# Exploring a minibinder's interface with copper resistance protein C

The starting design is a helical minibinder of 88 residues, modelled against copper resistance protein C from Kushneria. The target sequence may cover just one domain of that protein.

Target: MNALKRWMAPLFLIALSVSTQALAHAHLKEATPGEKASVSAPHEISLTFSEGLELPFSGVDVVGTDGNAVTLDEARLQDGGKTLVTPINESLESGSYDVRWHVLSVDGHKTQGQYRFDVTP

Starting design: MSKEERLRRIFYRIFARYGILNERQKEAFLRRDWAMLRRRLTEGEIERLLEEMERLVELDEEHGIFGDAADFVERYVAVIRRLEAERQ

In silico complex, binder last:
């Protein structure tokens, strides 16, 4: 009884710490263009996260499924630092595009992801 | 050298090492981050933070202990939180 209680207290604190850190990670909440969207040629990639971001350690890459990288302009933060906006510095042709993103939250946690959207003629 | 200058030098070594090039973004981060440290930590805690991070930059330069700049910043934030937690 007593030995089990002593052991459970440290495990409980560790579990709470892990849960708190998991909730602090930046998660993608909204994207424009969105996953599997079919859109006219966009002029920017806009990604909104659950947490504020550290701009120098955050970024986006866009690649057509033909393997060509899309030219992007300097990213900026909006929406209290939760939205990463990356202008597209060229006219996108119709086709499929992979968006790969990596961000560092102000809470000091890395997250990354990717999705695909289509550009219509 | 002031604590602010030491923090700046720590991060500029990391920026250079990991190819972070945008001067405006680097300066904005450092200004905001210094203000945050002054709000959250005591002078003694800032000193301990700087000592630890200076050692970690040296280790990274010698042995490559981080995968990228974001890994360094994750450790940096973890040390800040540890110092705050030790305050009881």

The binder rests mainly on two helices. Helix 2 lies along the target loop running from Glu54 to Phe57 and reaches the target's Glu74. Helix 4 crosses the target's Leu104 and the stretch from Asp107 to Lys110. Between them, the target's Phe57 is surrounded by binder residues Phe15, Ile20, Phe29, Ala69 and Val73.

Nothing here is measured in a lab: the structures are computed, and each effect is judged from a model's assessment of the interface. Every round modifies the current lead, the best design so far, and is compared with it.

## The binder's loops

Round 1. What happens when two binder loop residues change together, Leu21 to Glu and Gly67 to His?

Prediction: Computed binding goes up, and this variant becomes the current lead. Neither position keeps a steady contact with the target before or after, so the contacts leave the gain unexplained, and neither substitution can be credited alone.

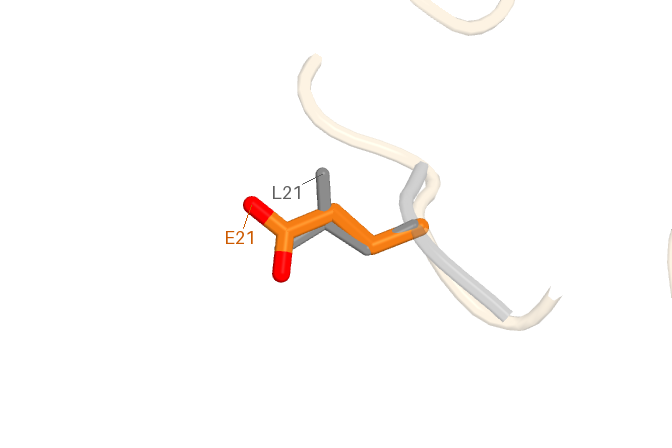
Leu21 to Glu, with the old side chain gray and the new one orange; target residues, blue in these close-ups, are too distant to appear. These views use one predicted model apiece and draw its polar contacts as dashes; the text follows the consensus of the predictions, so the two can differ.

## Helices 2 and 4

Round 2. How does the binder respond to Glu74 to Arg in helix 4?

Prediction: Binding is much weaker in the model, so Glu stays. It packs against the target's His109 and Lys110 and hydrogen-bonds to the Lys110 backbone. With Arg, the model cannot place the binder confidently. A long, positive side chain probably fits poorly beside that lysine.

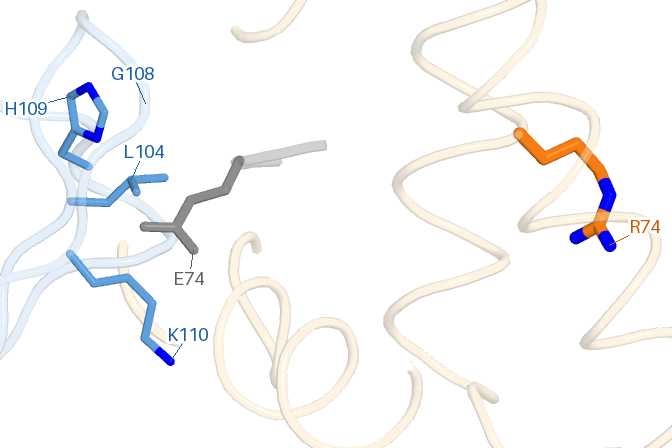
Glu74 to Arg, laid onto the earlier design's pose, with target Leu104, Gly108, His109 and Lys110.

Round 3. What does Arg32 to Val do in the binder's helix 2?

Prediction: Computed binding holds about level, and the lead is unchanged. Arg forms a salt bridge with the target's Glu54, while Val makes no lasting contact. This particular charge pair appears dispensable.

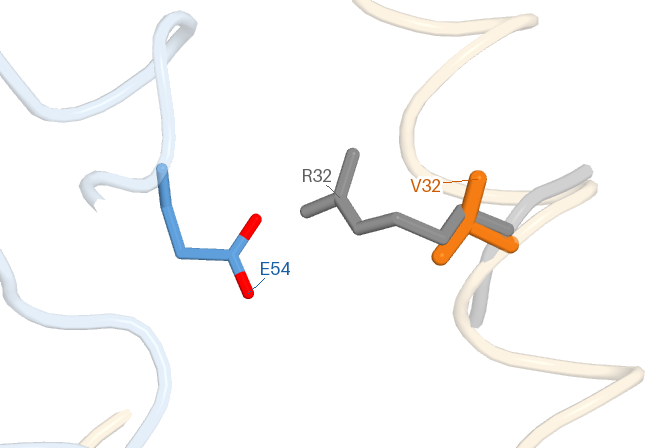
Arg32 to Val, with target Glu54.

Round 4. Suppose the same helix takes both Gln25 to Tyr and Phe29 to Lys. What follows?

Prediction: The design is less likely to bind, by the model, and both substitutions are dropped. Gln25 lies against the target's Leu55 and hydrogen-bonds to its Ala75 backbone, while Phe29 covers its Glu54, Pro56 and Phe57. Afterward, Tyr hydrogen-bonds to Glu54 and touches Pro56, and Lys pairs with Glu54. The binder's Phe15 also loses Phe57. New polar bonds may not repay the lost packing, though the two substitutions cannot be separated.

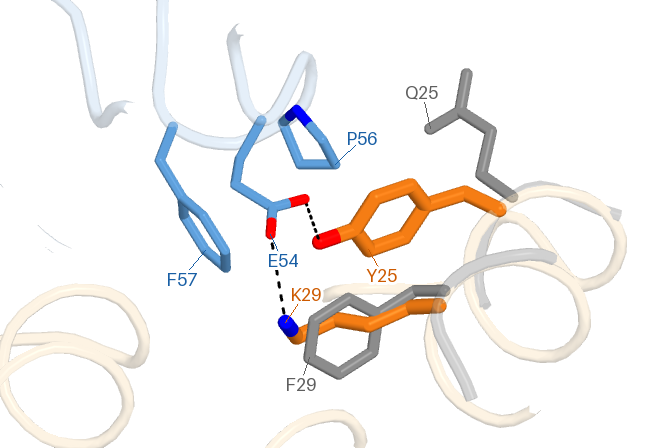
Gln25 to Tyr and Phe29 to Lys, with the old binder laid onto the new pose, beside target Glu54, Pro56 and Phe57.

Round 5. What is the effect of Val73 to Ile in the binder's helix 4?

Prediction: Computed binding goes down, and Val is kept. Both side chains pack against the target's Phe57 and Leu104, so the contacts give no clear cause. The space may simply be too snug for an extra carbon.

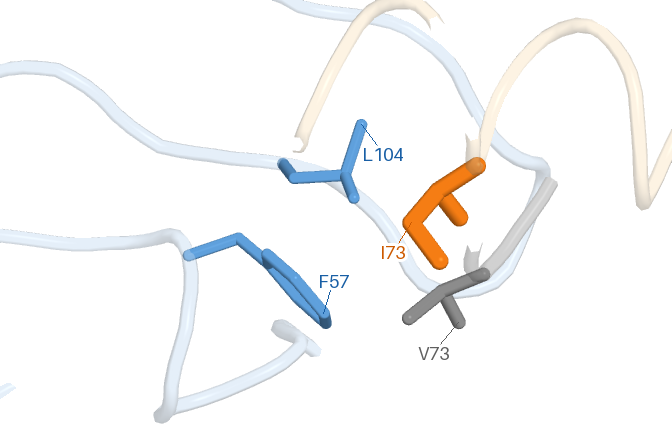
Val73 to Ile, with target Phe57 and Leu104.

Round 6. One turn earlier on that helix, how does Ala70 to Asp fare?

Prediction: Predicted binding is far weaker, and Ala remains. Its methyl group sits against the target's Leu104 and Lys110, whereas the Asp variant has no reliable docking position. Burying a carboxylate next to leucine probably costs more than the nearby lysine can return.

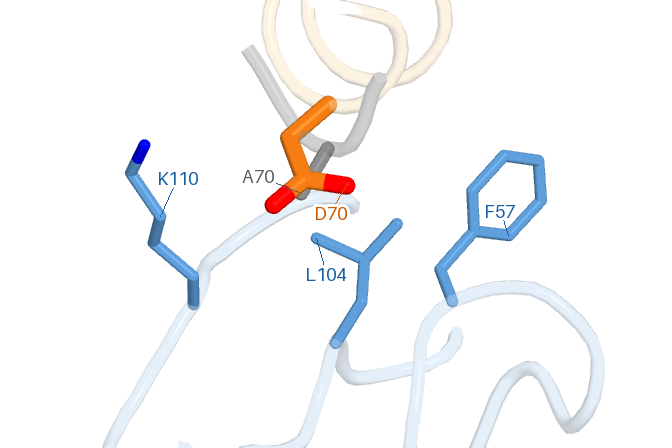
Ala70 to Asp, with target Phe57, Leu104 and Lys110.

Round 7. And what about its neighbor in the binder, Ala69 to Met?

Prediction: Computed binding falls sharply, so the lead stands. Ala69 touches the target's Phe57, and with Met the model settles on no convincing complex. Both residues are nonpolar, which suggests that size is the problem.

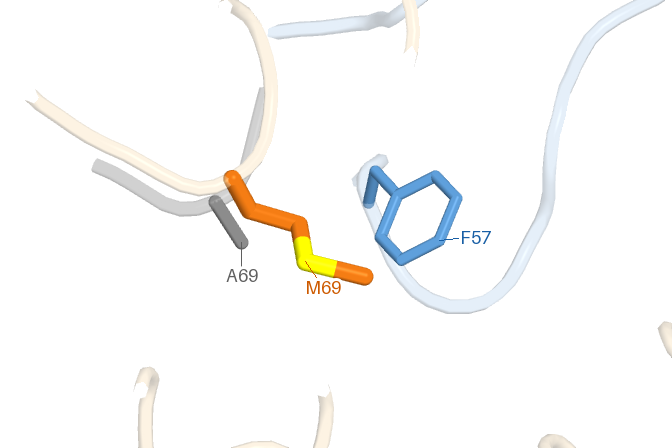
Ala69 to Met, with target Phe57.

Round 8. Farther along the binder's helix 4, what comes of Arg81 to Pro?

Prediction: The design is about as likely to bind, by the model, and the lead keeps Arg. Arg makes a salt bridge with the target's Asp107 and a hydrogen bond to its backbone, and Pro gives up both. These bonds at the edge of the site seem to add little.

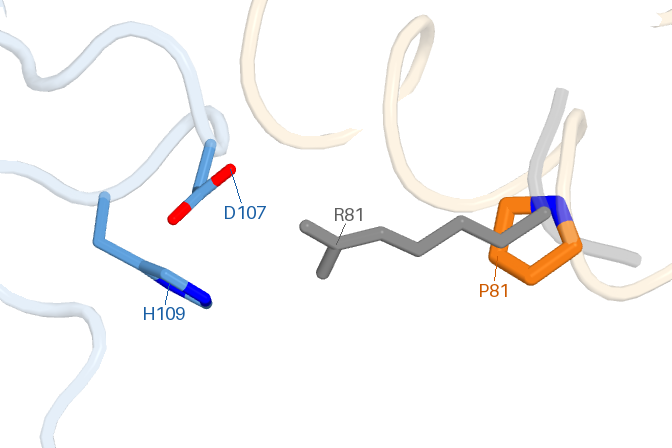
Arg81 to Pro, with target Asp107 and His109.

## Around the target's Glu54–Phe57 loop and Lys110

Round 9. What if the binder combines Ile20 to Gln, in a loop, with Glu74 to Asn, in helix 4?

Prediction: Computed binding drops steeply, and neither substitution is kept. In the lead, Ile20 packs against the target's Phe57, and binder Glu74 against its His109 and Lys110. The variant cannot be positioned with confidence. A polar amide may be a poor partner for the Phe57 ring, but either substitution could be responsible.

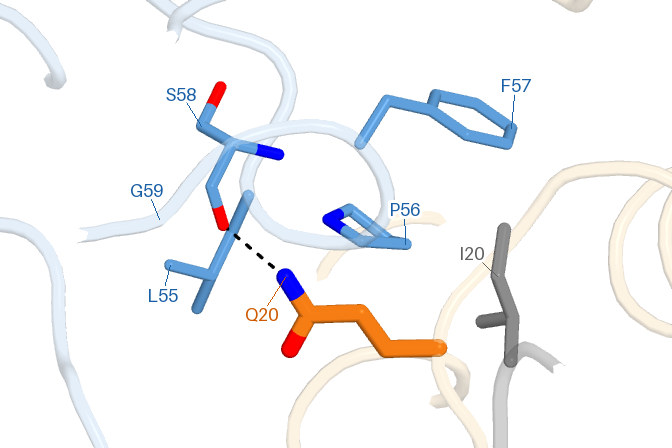
Ile20 to Gln, with target Leu55, Pro56, Phe57, Ser58 and Gly59.

Round 10. How does Met36 to Arg play out in the binder's helix 2?

Prediction: Predicted binding is stronger, and the variant takes over as the current lead. Met has no steady partner on the target, while Arg forms a salt bridge with its Glu54. The likely benefit is that an idle position now supplies a complementary charge.

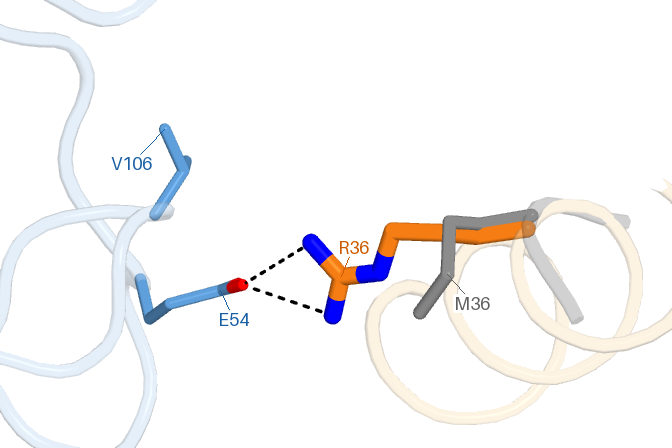
Met36 to Arg, with target Glu54 and Val106.

Round 11. On the same binder helix, what does Phe29 to Ile bring?

Prediction: The design is much less likely to bind, by the model, so Phe stays. Ile still touches the target's Pro56 and Phe57 but misses Glu54. The binder's Asn22 and Arg24 also lose their bonds to the target's Glu74. A broad, flat ring may seat this helix in a way that a branched chain cannot.

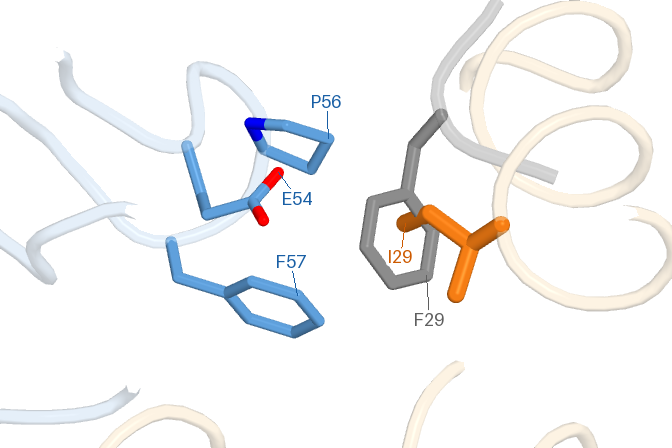
Phe29 to Ile, with target Glu54, Pro56 and Phe57.

Round 12. Back in helix 4, what happens with the binder's Glu74 to Val?

Prediction: Computed binding goes up, making this the current lead. Val keeps the packing against the target's Lys110, while giving up the His109 contact and the backbone hydrogen bond. A compact nonpolar group may suit the lysine's hydrocarbon stem and avoid the cost of partly burying a charge.

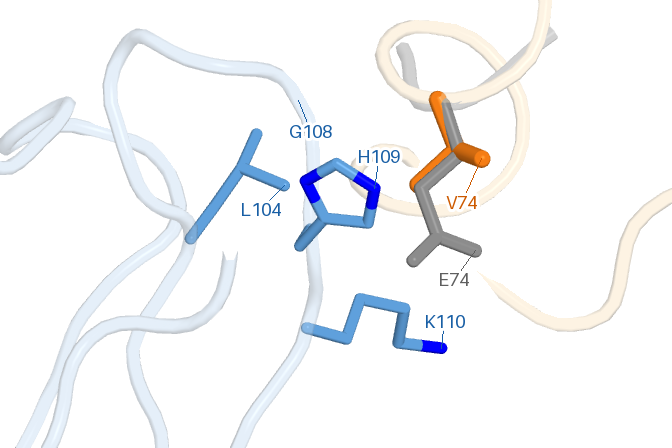
Binder Glu74 to Val, with target Leu104, Gly108, His109 and Lys110.

## Helix 3

Round 13. What does the model make of the binder's Leu59 to Glu?

Prediction: Computed binding is essentially unchanged, and Leu is retained. Neither residue engages the target steadily, which probably explains why such a different chemistry is tolerated.

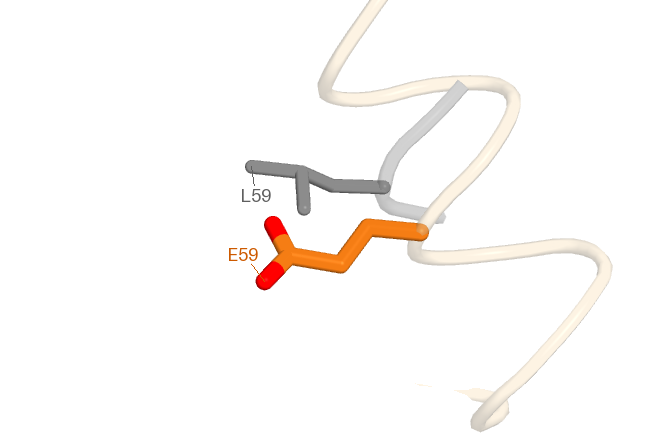
Leu59 to Glu, with no target residue near enough to be drawn.

## Across the binding face

Round 14. How does the binder's helix 4 take Ala70 to Val together with Val73 to Trp?

Prediction: Predicted binding is much weaker, and the pair is discarded. In the lead, Ala70 meets the target's Lys110, and Val73 its Phe57 and Leu104. With both enlarged, no dependable arrangement emerges. Crowding would agree with rounds 5 and 6, although each substitution's share is unknown.

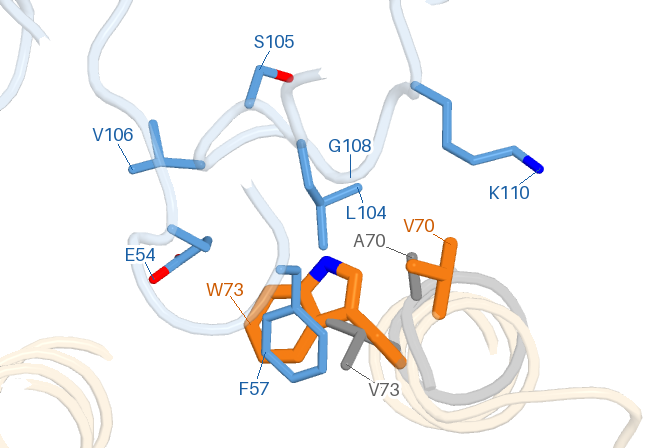
Ala70 to Val and Val73 to Trp, with target residues including Phe57, Leu104 and Lys110.

Round 15. In the binder's helix 2, what results from Gln25 to Arg?

Prediction: Computed binding goes down, so Gln stays. Arg preserves the contact with the target's Leu55 and the hydrogen bond to its Ala75 backbone, and adds packing against its Glu74 and Ala75. However, the binder's Arg24 loses its salt bridge to the target's Glu74. The larger side chain may disturb its neighbor.

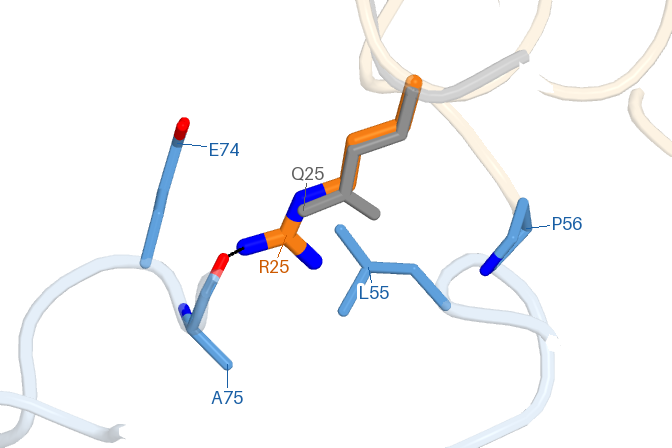
Gln25 to Arg, with target Leu55, Pro56, Glu74 and Ala75.

Round 16. What about Val74 to Leu in the binder's helix 4?

Prediction: By the model, binding becomes far less likely, and Val remains. Leu touches the target's Gly108 and His109 as well as Lys110, so wider contact need not mean a better fit. Its extra reach may keep the helix from sitting close.

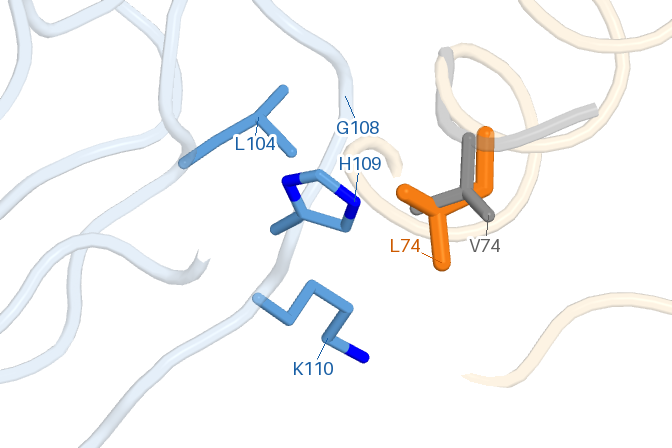
Val74 to Leu, with target Leu104, Gly108, His109 and Lys110.

Round 17. How does Phe29 to Met work out in the binder's helix 2?

Prediction: Computed binding goes down by a wide margin, and Phe is kept. Like Ile, Met reaches the target's Pro56 and Phe57 but not Glu54. The binder's Asp33 also ends up near Glu54, bringing like charges together. Again, nonpolar character alone seems unable to replace the ring.

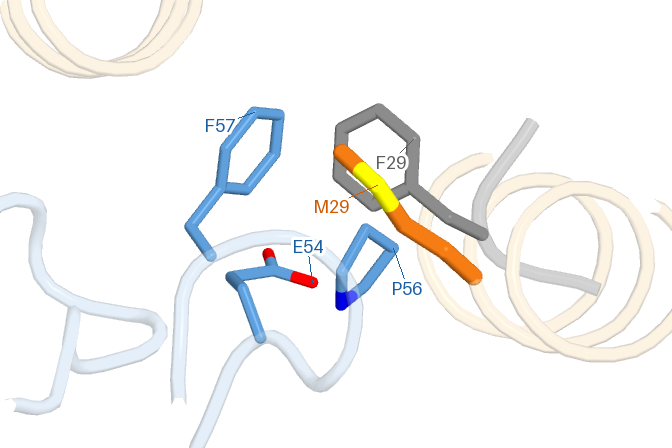
Phe29 to Met, with target Glu54, Pro56 and Phe57.

Round 18. In the binder's helix 1, what is the effect of Phe15 to Ile?

Prediction: Predicted binding is weaker, and the lead stands. Phe packs against the target's Phe57, which Ile no longer steadily reaches. The binder's Glu21 gains contacts with the target's Pro56, Ser58 and Gly59, but binder Asn22 and Gln25 lose hydrogen bonds. The ring probably helps hold the binder in register.

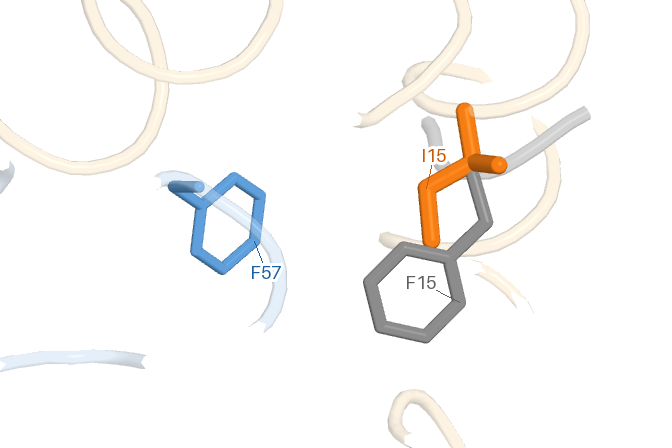
Phe15 to Ile, with target Phe57.

## What this target wants from a binder

The best design carries Leu21 to Glu, Met36 to Arg, Gly67 to His and Glu74 to Val. Its interface is modelled with confidence, and its predicted binding is far stronger than the starting design's.

Final design: MSKEERLRRIFYRIFARYGIENERQKEAFLRRDWARLRRRLTEGEIERLLEEMERLVELDEEHGIFHDAADFVVRYVAVIRRLEAERQ

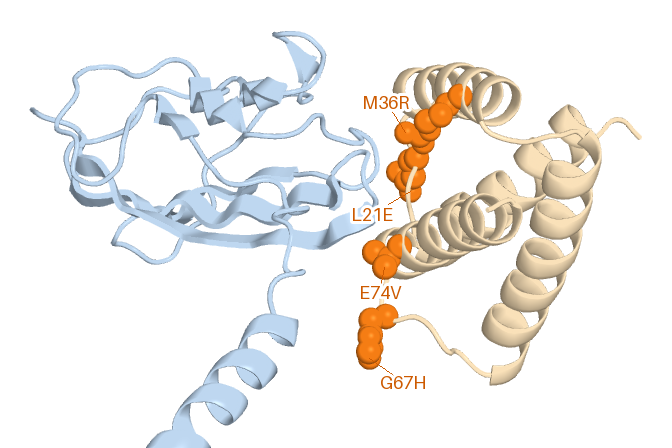
The whole final complex, with the target pale blue, the binder pale orange and side chains that differ from the start as orange spheres.

The predictions favor a close nonpolar fit around the target's Phe57, with aromatic rings at binder positions 15 and 29. Ile20 also lines this site, though it is never changed alone. Along helix 4, facing the target's Phe57, Leu104 and Lys110, they favor small side chains: Ala at 69 and 70, and Val at 73 and 74.

At the rim, the model prefers Arg at binder position 36, opposite the target's Glu54, and Gln at 25, beside its Leu55 and Ala75. The salt bridges from binder Arg32 and Arg81 can each be lost with little computed effect.

The changes to avoid, by these predictions, are extra bulk at binder positions 69, 70, 73 and 74, a negative charge at 70, a positive charge at 74, and the loss of either aromatic ring.